# Reading a Helical Binder on a DNA Polymerase Beta Domain

The target is the beta domain region of a DNA polymerase from unclassified Roseiflexus. The binder is an 83-residue minibinder. Its structures, and the direction of every change in binding, are computed predictions that no experiment has confirmed.

Target sequence: MTSVEIRINDVLGAEPGIAAVLLFGSAVRGRLRPDSDIDVATLFEHSAIPGIEERLALRQRLEEAVQRDVDLIVLNDAPTILAFQALRYGRLIACPRPRVYHEFVMRLVTEYADFKRIRKPIEDALIRRSMLQ

Starting design: NEDEKMKKDLEKIARKIGKLAAKGLEKKESLDKVFDVLDEEFDKIDQKFPKSPKSEEFQEHMFDMMTEMYKEFKKAAKKKRKK

Folding the sequences together gives this model.
Amino acid sequence: MTSVEIRINDVLGAEPGIAAVLLFGSAVRGRLRPDSDIDVATLFEHSAIPGIEERLALRQRLEEAVQRDVDLIVLNDAPTILAFQALRYGRLIACPRPRVYHEFVMRLVTEYADFKRIRKPIEDALIRRSMLQ
Amino acid sequence: NEDEKMKKDLEKIARKIGKLAAKGLEKKESLDKVFDVLDEEFDKIDQKFPKSPKSEEFQEHMFDMMTEMYKEFKKAAKKKRKK
């Protein structure tokens, strides 16, 4: 576990109701530059989903801990395409509530199957292309 | 019967995906393989049944498939946790 991951987990370990934490984007693909943003995805128990002000405060604490800009995604209400990307290409770095996380994963996988067949194959293809470049 | 063949193919996909997701979650691995296999299997469905996206029968089978994925996932996860 890297020092960045440890610092993220220290901040998020103090947050009530965290179910899972993932890193995604360039930090996972081994392309993290010294000034690159860190993409952090969090999942909360339903009763603990933070409001907007709580999310801003959490992002600021993460940024202070890792000394970089942090893009904080709350998976509970993230845009569907972004949630697929975080889950598909993310690395799980903490999972205090695995039952909540497993249920979320299966819900999102079923949503992906539905999305793939019906709604936005073009958007999914563009995301895959950008990740291969 | 083409509809019955499609239903069986979707059920096979459902069982495969449910088991893959349960295994990936148990090992705390990236879930890219789950999504990759879904993409591959649906590409095969598109080739084999090119009119499927517009039929009511396909949508019913898709709902059944998603339900089966959930059942297979829970069965695989529960079995591992009991040991």

How does the starting design sit? In the model, it lies against target helices between Phe84 and Ile118. Helix 1 and the loop after it place Leu25 and Leu31 on a greasy patch that includes the target's Tyr101 and Val105. Helix 2 runs along the middle: binder Phe35 packs among Leu87, Arg88, Val109 and Tyr112, while Asp36 and Asp39 form salt bridges with target Arg88, and Asp39 also with Lys116. Helix 3 adds Phe58, Met62, Met66, Met69, Tyr70 and Phe73. This is the first template; each step changes the current template, which is replaced only when a variant is predicted to bind better.

## Step 1: Phe42Trp and Met62Ile

Problem: Phe42 on helix 2 and Met62 on helix 3 both pack on the target's Ala113 and Arg117. What happens if the first becomes a larger aromatic and the second a branched side chain?

Solution: The pair is predicted to bind worse, so the template stays. The model gives no trustworthy pose, so the new contacts are unknown. Possibly this shared pocket has little room for a different shape.

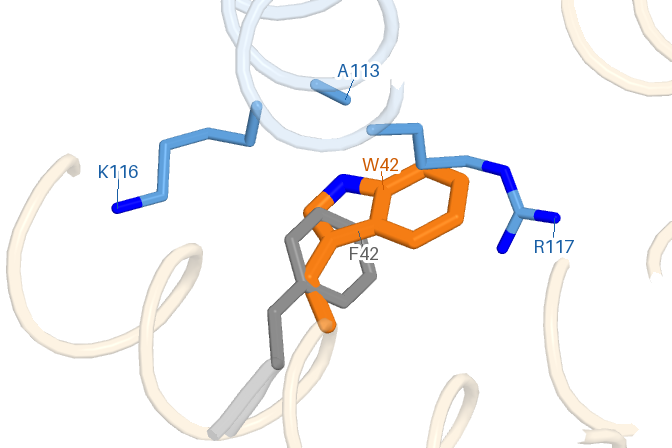
Phe42Trp near target Ala113, Lys116 and Arg117, with the old side chain gray, the new one orange and the target's residues blue. These views use one predicted model apiece and draw its polar contacts as dashes; a bond that most other predictions lack is treated as absent in the text.

## Step 2: Ser30His and Phe42Ile

Problem: Ser30, in the loop before helix 2, uses its side chain to hydrogen-bond the backbone of target Arg88. Phe42 still packs on Ala113 and Arg117. Can histidine and isoleucine take over?

Solution: Computed binding goes down, and the template is kept. No reliable pose shows where the new side chains go. Isoleucine is smaller than phenylalanine and has no ring, so it may fill the Phe42 site less well, but the two mutations cannot be separated.

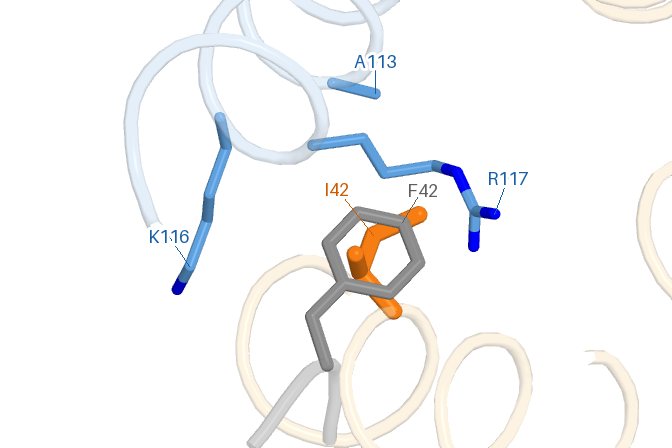
Phe42Ile near target Ala113, Lys116 and Arg117.

## Step 3: Asp39His and Phe58Tyr

Problem: Asp39 on helix 2 forms salt bridges with target Arg88 and Lys116, and hydrogen-bonds and packs against Tyr112. Phe58 on helix 3 packs on Arg117. What follows when Asp39 becomes histidine and Phe58 gains a hydroxyl as tyrosine?

Solution: The pair is predicted to be very harmful; the template is unchanged. The pose is too uncertain to read contacts from. A likely contributor is the loss of a negative charge facing two positive target residues.

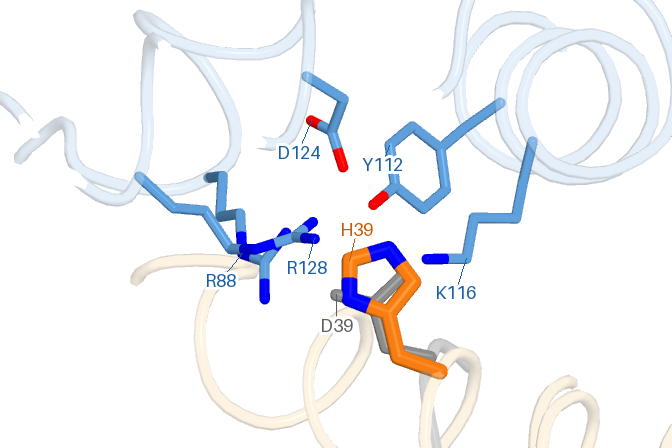
Asp39His, laid onto the earlier design's pose, near target Arg88, Tyr112, Lys116, Asp124 and Arg128.

## Step 4: Asp46Met and Met62Asp

Problem: Asp46, toward the end of helix 2, only grazes target Arg117, while Met62 packs on Ala113 and Arg117. Here one position loses an acid and the other gains one. Does the exchange balance out?

Solution: It does not: computed binding falls sharply, and the template stands. The model settles on no dependable pose. Perhaps a charged side chain is a poor stand-in for greasy Met62, though Asp46Met may share the blame.

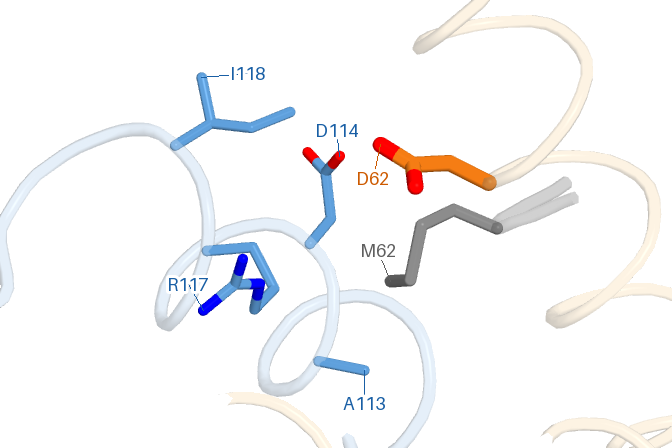
Met62Asp, laid onto the earlier design's pose, near target Ala113, Asp114, Arg117 and Ile118.

## Step 5: Ile17Leu and Leu38Trp

Problem: Ile17 on helix 1 lightly touches target Val109, and Leu38 on helix 2 packs on Tyr112. Is there space for tryptophan at 38, alongside a subtle change at 17?

Solution: This variant is predicted to bind far worse, leaving the template as it was. Without a confident model, the new contacts stay unknown. Tryptophan's bulk is the likelier problem, since leucine and isoleucine are so alike in size and greasiness.

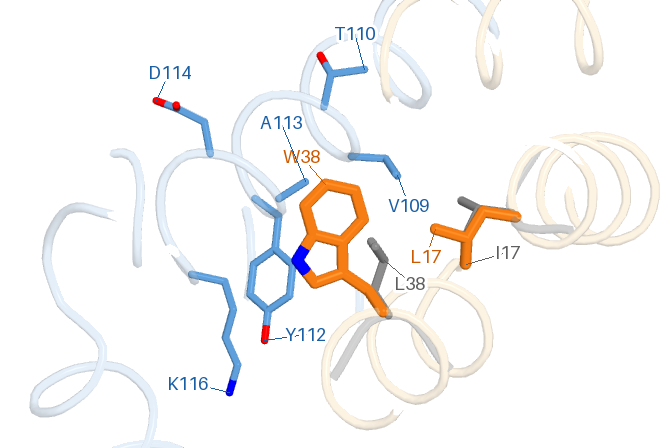
Leu38Trp and Ile17Leu, laid onto the earlier design's pose, near target Val109, Thr110, Tyr112, Ala113, Asp114 and Lys116.

## Step 6: Ser30Ile and Asp39Met

Problem: Ser30 hydrogen-bonds the backbone of target Arg88, and Asp39 holds Arg88, Lys116 and Tyr112. Both polar residues now become greasy. Can packing replace what they do?

Solution: Apparently not, as computed binding goes down by a large margin. The template remains, and again no pose is reliable enough to interpret. Methionine, like histidine in step 3, lacks aspartate's negative charge, which may matter beside Arg88 and Lys116.

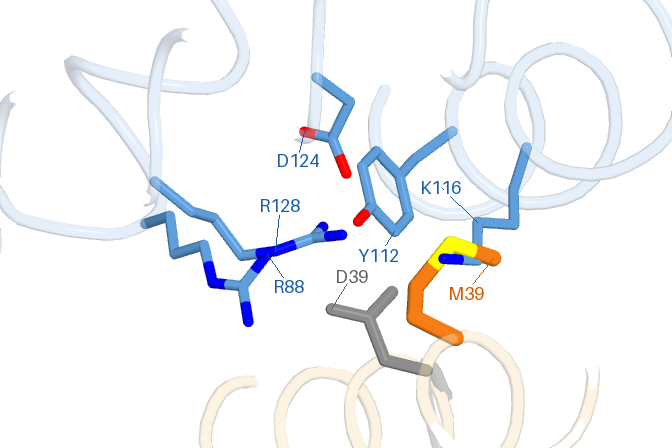
Asp39Met, laid onto the earlier design's pose, near target Arg88, Tyr112, Lys116, Asp124 and Arg128.

## Step 7: Met65Phe and Met66Gln

Problem: On helix 3, Met65 makes slight contact with target Ala113, and Met66 packs on Thr110. What do an aromatic and a polar side chain do here?

Solution: The pair is predicted to be helpful and becomes the new template. Phe65 now lightly touches Thr110, and Gln66 still packs on it. Nearby, Leu38 moves from Tyr112 to Val109, Met69 from Thr110 to Met106, and Val34 loses Val109. Glutamine may suit polar Thr110, but the gain belongs to the pair.

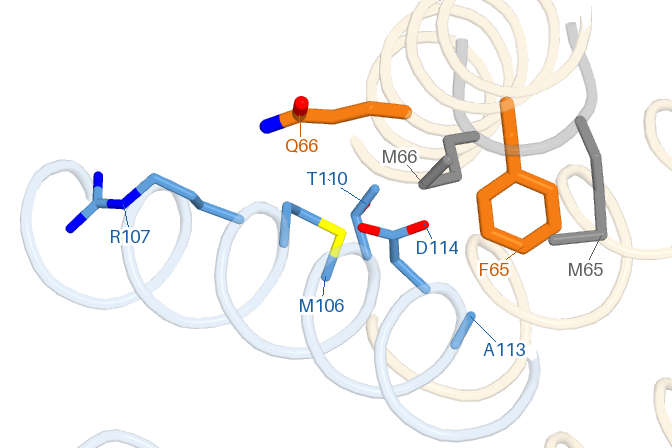
Met66Gln and Met65Phe near target Met106, Arg107, Thr110, Ala113 and Asp114.

## Step 8: Leu31Phe and Asp46Ser

Problem: Leu31, in the loop before helix 2, packs on target Leu87 and Val105. In this template Asp46 forms a salt bridge with Arg117. Would a larger greasy residue and a small neutral one serve better?

Solution: The variant is predicted to bind worse, so the template holds. Phe31 keeps both packing contacts and adds a backbone-to-backbone hydrogen bond with Leu87. Ser46 packs on Arg117 and reaches it with a backbone hydrogen bond, but the salt bridge is gone. That lost charge pairing may outweigh the additions.

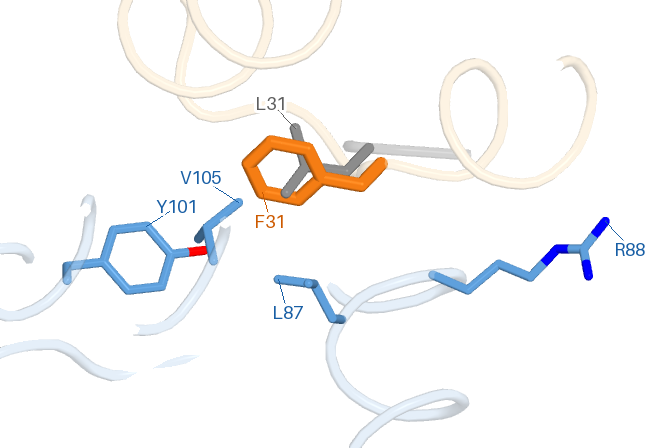
Leu31Phe near target Leu87, Arg88, Tyr101 and Val105.

## Step 9: Phe73Thr

Problem: Phe73, near the end of helix 3, packs on target His102 and Met106. How much does the ring matter if threonine replaces it?

Solution: Computed binding goes down, and the mutation is not kept. Thr73 only brushes Met106, and neighbouring Tyr70 loses its packing there too. Contacts gained elsewhere, including Ser52 to Arg117, do not make up for it. Since this change stands alone, the loss traces to Phe73, probably because threonine is smaller and less greasy.

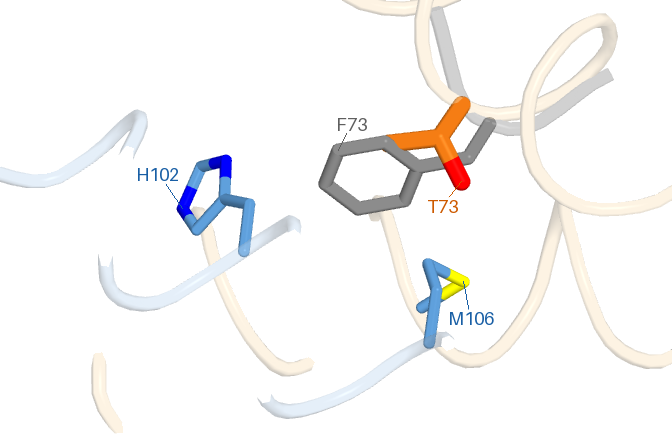
Phe73Thr near target His102 and Met106.

## Step 10: Leu20Ile and Asp32Glu

Problem: Leu20 on helix 1 has no steady target contact. Asp32, at the start of helix 2, packs on target Arg88 and shares a backbone-to-backbone hydrogen bond with it. What does one extra carbon at 32 change?

Solution: The pair is predicted to bind better and becomes the template. Glu32 keeps the backbone bond but packs on Tyr89 instead. Val34 regains Val109 and Leu38 regains Tyr112, while Phe42 loses Arg117. The longer acid may reach Tyr89 more easily; Leu20Ile's share is unknown.

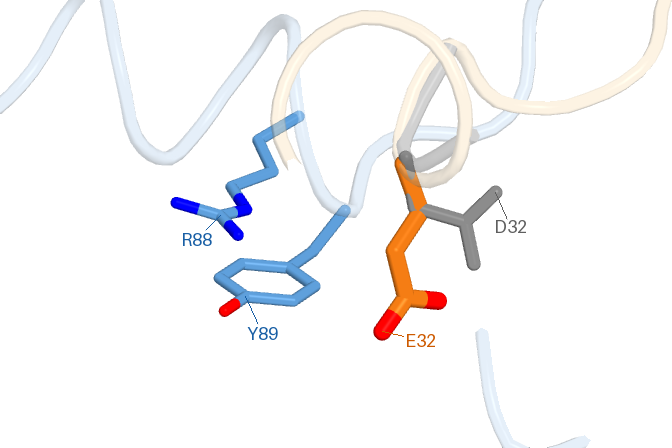
Asp32Glu near target Arg88 and Tyr89.

## Step 11: Phe49Met and Phe65Asp

Problem: Phe49, in the loop after helix 2, makes a backbone hydrogen bond to target Arg117. Phe65, introduced in step 7, lightly touches Thr110. Can both aromatics go?

Solution: Together these mutations are predicted to be severely harmful, and the template stays. The new contacts cannot be read from so uncertain a model. Replacing a greasy ring with a charged aspartate at 65 is a plausible cause, but not an isolated one.

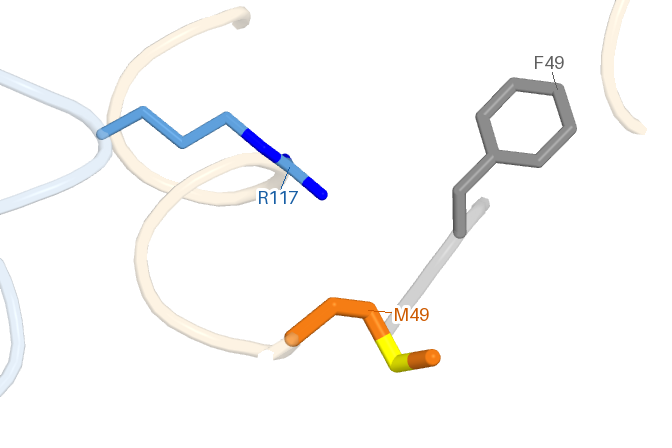
Phe49Met, laid onto the earlier design's pose, near target Arg117.

## Step 12: Asp39Trp and Phe73Thr

Problem: Asp39 bridges target Arg88 and Lys116 and also contacts Tyr112; Phe73 packs on His102 and Met106. Phe73Thr alone was harmful on the earlier template. What happens when Asp39Trp joins it?

Solution: Computed binding drops steeply, and the template is unchanged. No pose is firm enough to describe. The drop is larger than in step 9, which hints that losing Asp39's charge adds harm of its own.

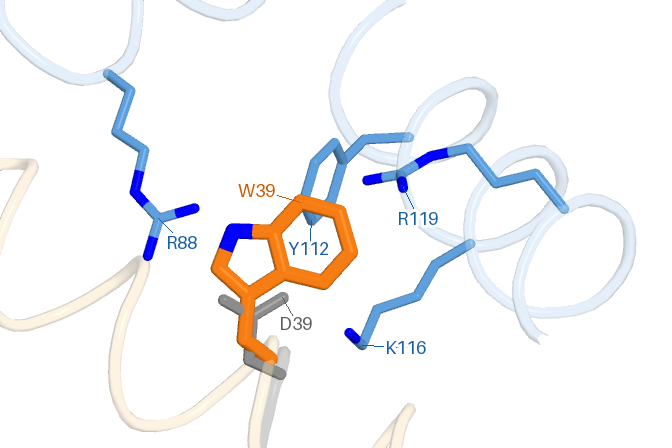
Asp39Trp, laid onto the earlier design's pose, near target Arg88, Tyr112, Lys116 and Arg119.

## Step 13: Leu25Ser and Gln66Tyr

Problem: Leu25 on helix 1 packs on target Tyr101 and His102, and Gln66 on helix 3 packs on Thr110. Does a large aromatic at 66 make up for a small polar residue at 25?

Solution: No, the variant is predicted to bind far worse, and the template remains. Yet Ser25 still packs on both residues, and Tyr66 adds packing and a hydrogen bond to Asp114. Phe49 loses its bond to Arg117, and Tyr70 its packing on Glu103. These contacts do not fully explain so large a fall.

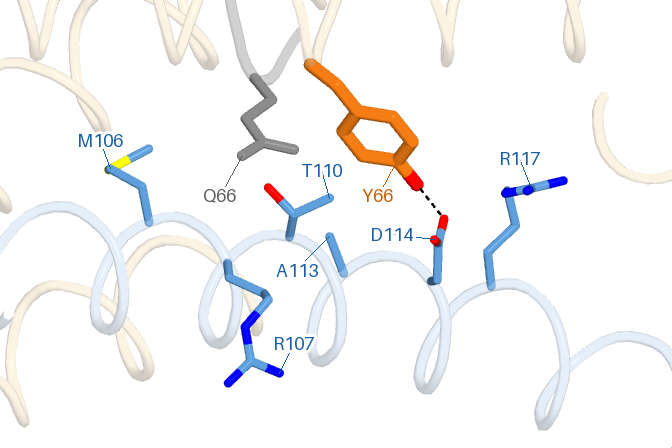
Gln66Tyr near target Met106, Arg107, Thr110, Ala113, Asp114 and Arg117.

## Step 14: Glu32Phe and Ile45Ser

Problem: Glu32 packs on target Tyr89 and shares a backbone bond with Arg88; Ile45, on helix 2, slightly touches Arg117. Would an aromatic at 32 sit better against Tyr89?

Solution: The pair is predicted to be harmful, so the template is retained. Phe32 and Ser45 keep their predecessors' contacts, but Asp39 loses its packing on Lys116 and Phe49 its bond to Arg117. Losing the acid near Arg88 may contribute.

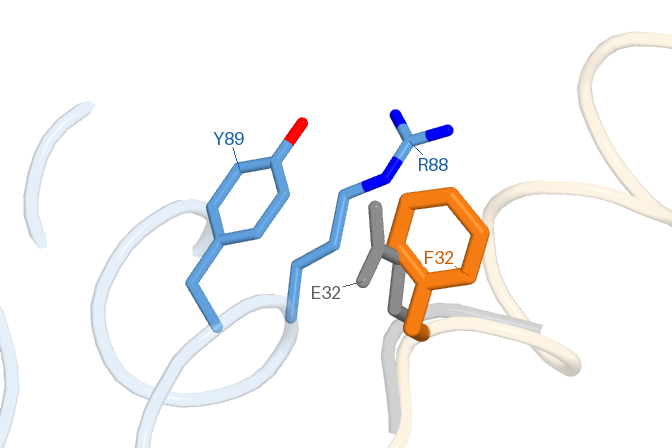
Glu32Phe near target Arg88 and Tyr89.

## Step 15: Leu38Val

Problem: Leu38, in the middle of helix 2, packs on target Val109 and Tyr112. What if it is trimmed to valine?

Solution: Computed binding goes up, and this single mutation sets a new template. Val38 packs on Tyr112 and Ala113. On helix 3, Phe65 now packs on Thr110, and Gln66 adds Met106 and Arg107. A smaller side chain may let the helices settle closer, which also fits the poor result with tryptophan.

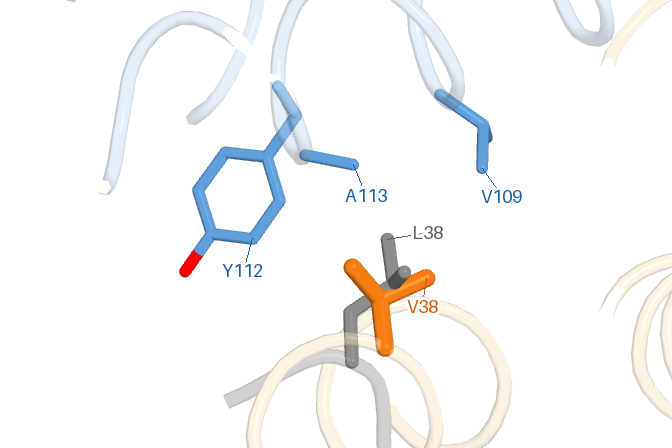
Leu38Val near target Val109, Tyr112 and Ala113.

## Step 16: Asp36Gln and Ile45Asp

Problem: Asp36 on helix 2 forms a salt bridge with target Arg88, and Ile45 grazes Arg117. Can neutral glutamine hold Arg88 while a new acid appears at 45?

Solution: The variant is predicted to bind far worse; the template stays. Gln36 scarcely meets Arg88, Asp45 has no steady contact, and Asp46 loses its salt bridge with Arg117. New contacts from Phe49 and Pro50 to Arg117 do not compensate. Loss of charge at 36 is a likely factor.

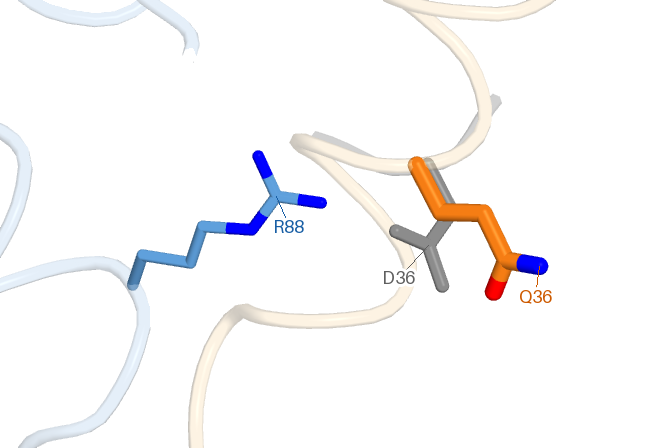
Asp36Gln near target Arg88.

## Step 17: Leu31Ser

Problem: Leu31 packs on target Leu87 and Val105. Is a small polar residue enough in this loop?

Solution: It is predicted to be very harmful, and the template is kept. Ser31 still packs on both residues and even hydrogen-bonds Tyr101. However, Glu32 loses Arg88 and Tyr89, and Val34 loses Val109. With no second mutation involved, Leu31 itself matters, probably for its greasy bulk.

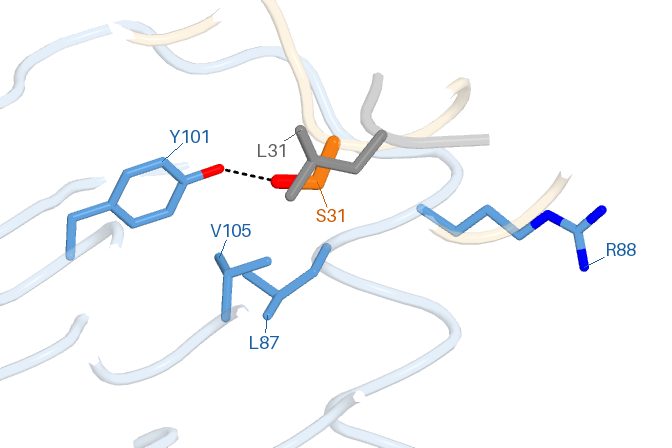
Leu31Ser near target Leu87, Arg88, Tyr101 and Val105.

## The Final Design

The best design is the template from step 15, carrying Leu20Ile, Asp32Glu, Leu38Val, Met65Phe and Met66Gln. It is predicted to bind far better than the starting design, with a confidently modelled interface.

Final design: NEDEKMKKDLEKIARKIGKIAAKGLEKKESLEKVFDVVDEEFDKIDQKFPKSPKSEEFQEHMFDFQTEMYKEFKKAAKKKRKK

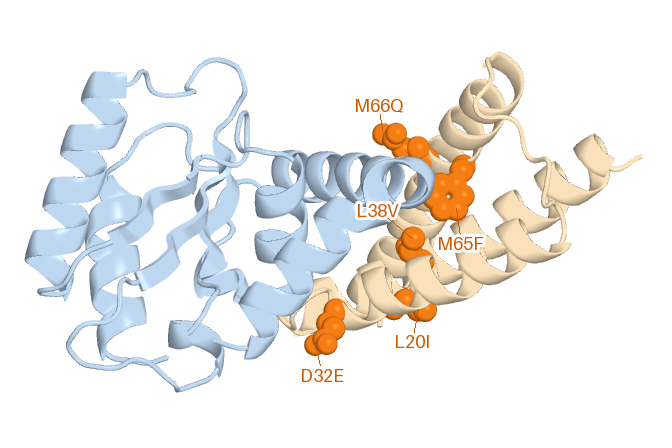
The whole final complex, with the target pale blue, the binder pale orange, and the side chains that differ from the start as orange spheres.

## What This Target Wants from a Binder

The predictions favor acids on helix 2 facing the target's positive residues. Asp39, between Arg88 and Lys116, is the most consistent case: histidine, methionine and tryptophan all come out far worse, though always with a partner mutation. Asp36 facing Arg88 and Asp46 facing Arg117 point the same way, also only in pairs.

They also favor greasy side chains at the edges. The clearest evidence is at Leu31, which should not become serine, and at Phe73, which should not become threonine, since each was tested alone. Phe42 looks best left as phenylalanine, though both replacements came in pairs.

Position 38, against Tyr112 and Ala113, favors a compact greasy residue: valine helps on its own, while tryptophan appears in a much poorer pair. On helix 3, phenylalanine at 65 and glutamine at 66 are favored together near Thr110; aspartate at 65 and tyrosine at 66 each appear in far worse pairs. Glutamate at 32 is favored over phenylalanine, again with partners involved.

Above all, avoid removing acids that face Arg88, Lys116 or Arg117, and do not judge by contacts alone: some variants keep or gain them and are still predicted to bind worse.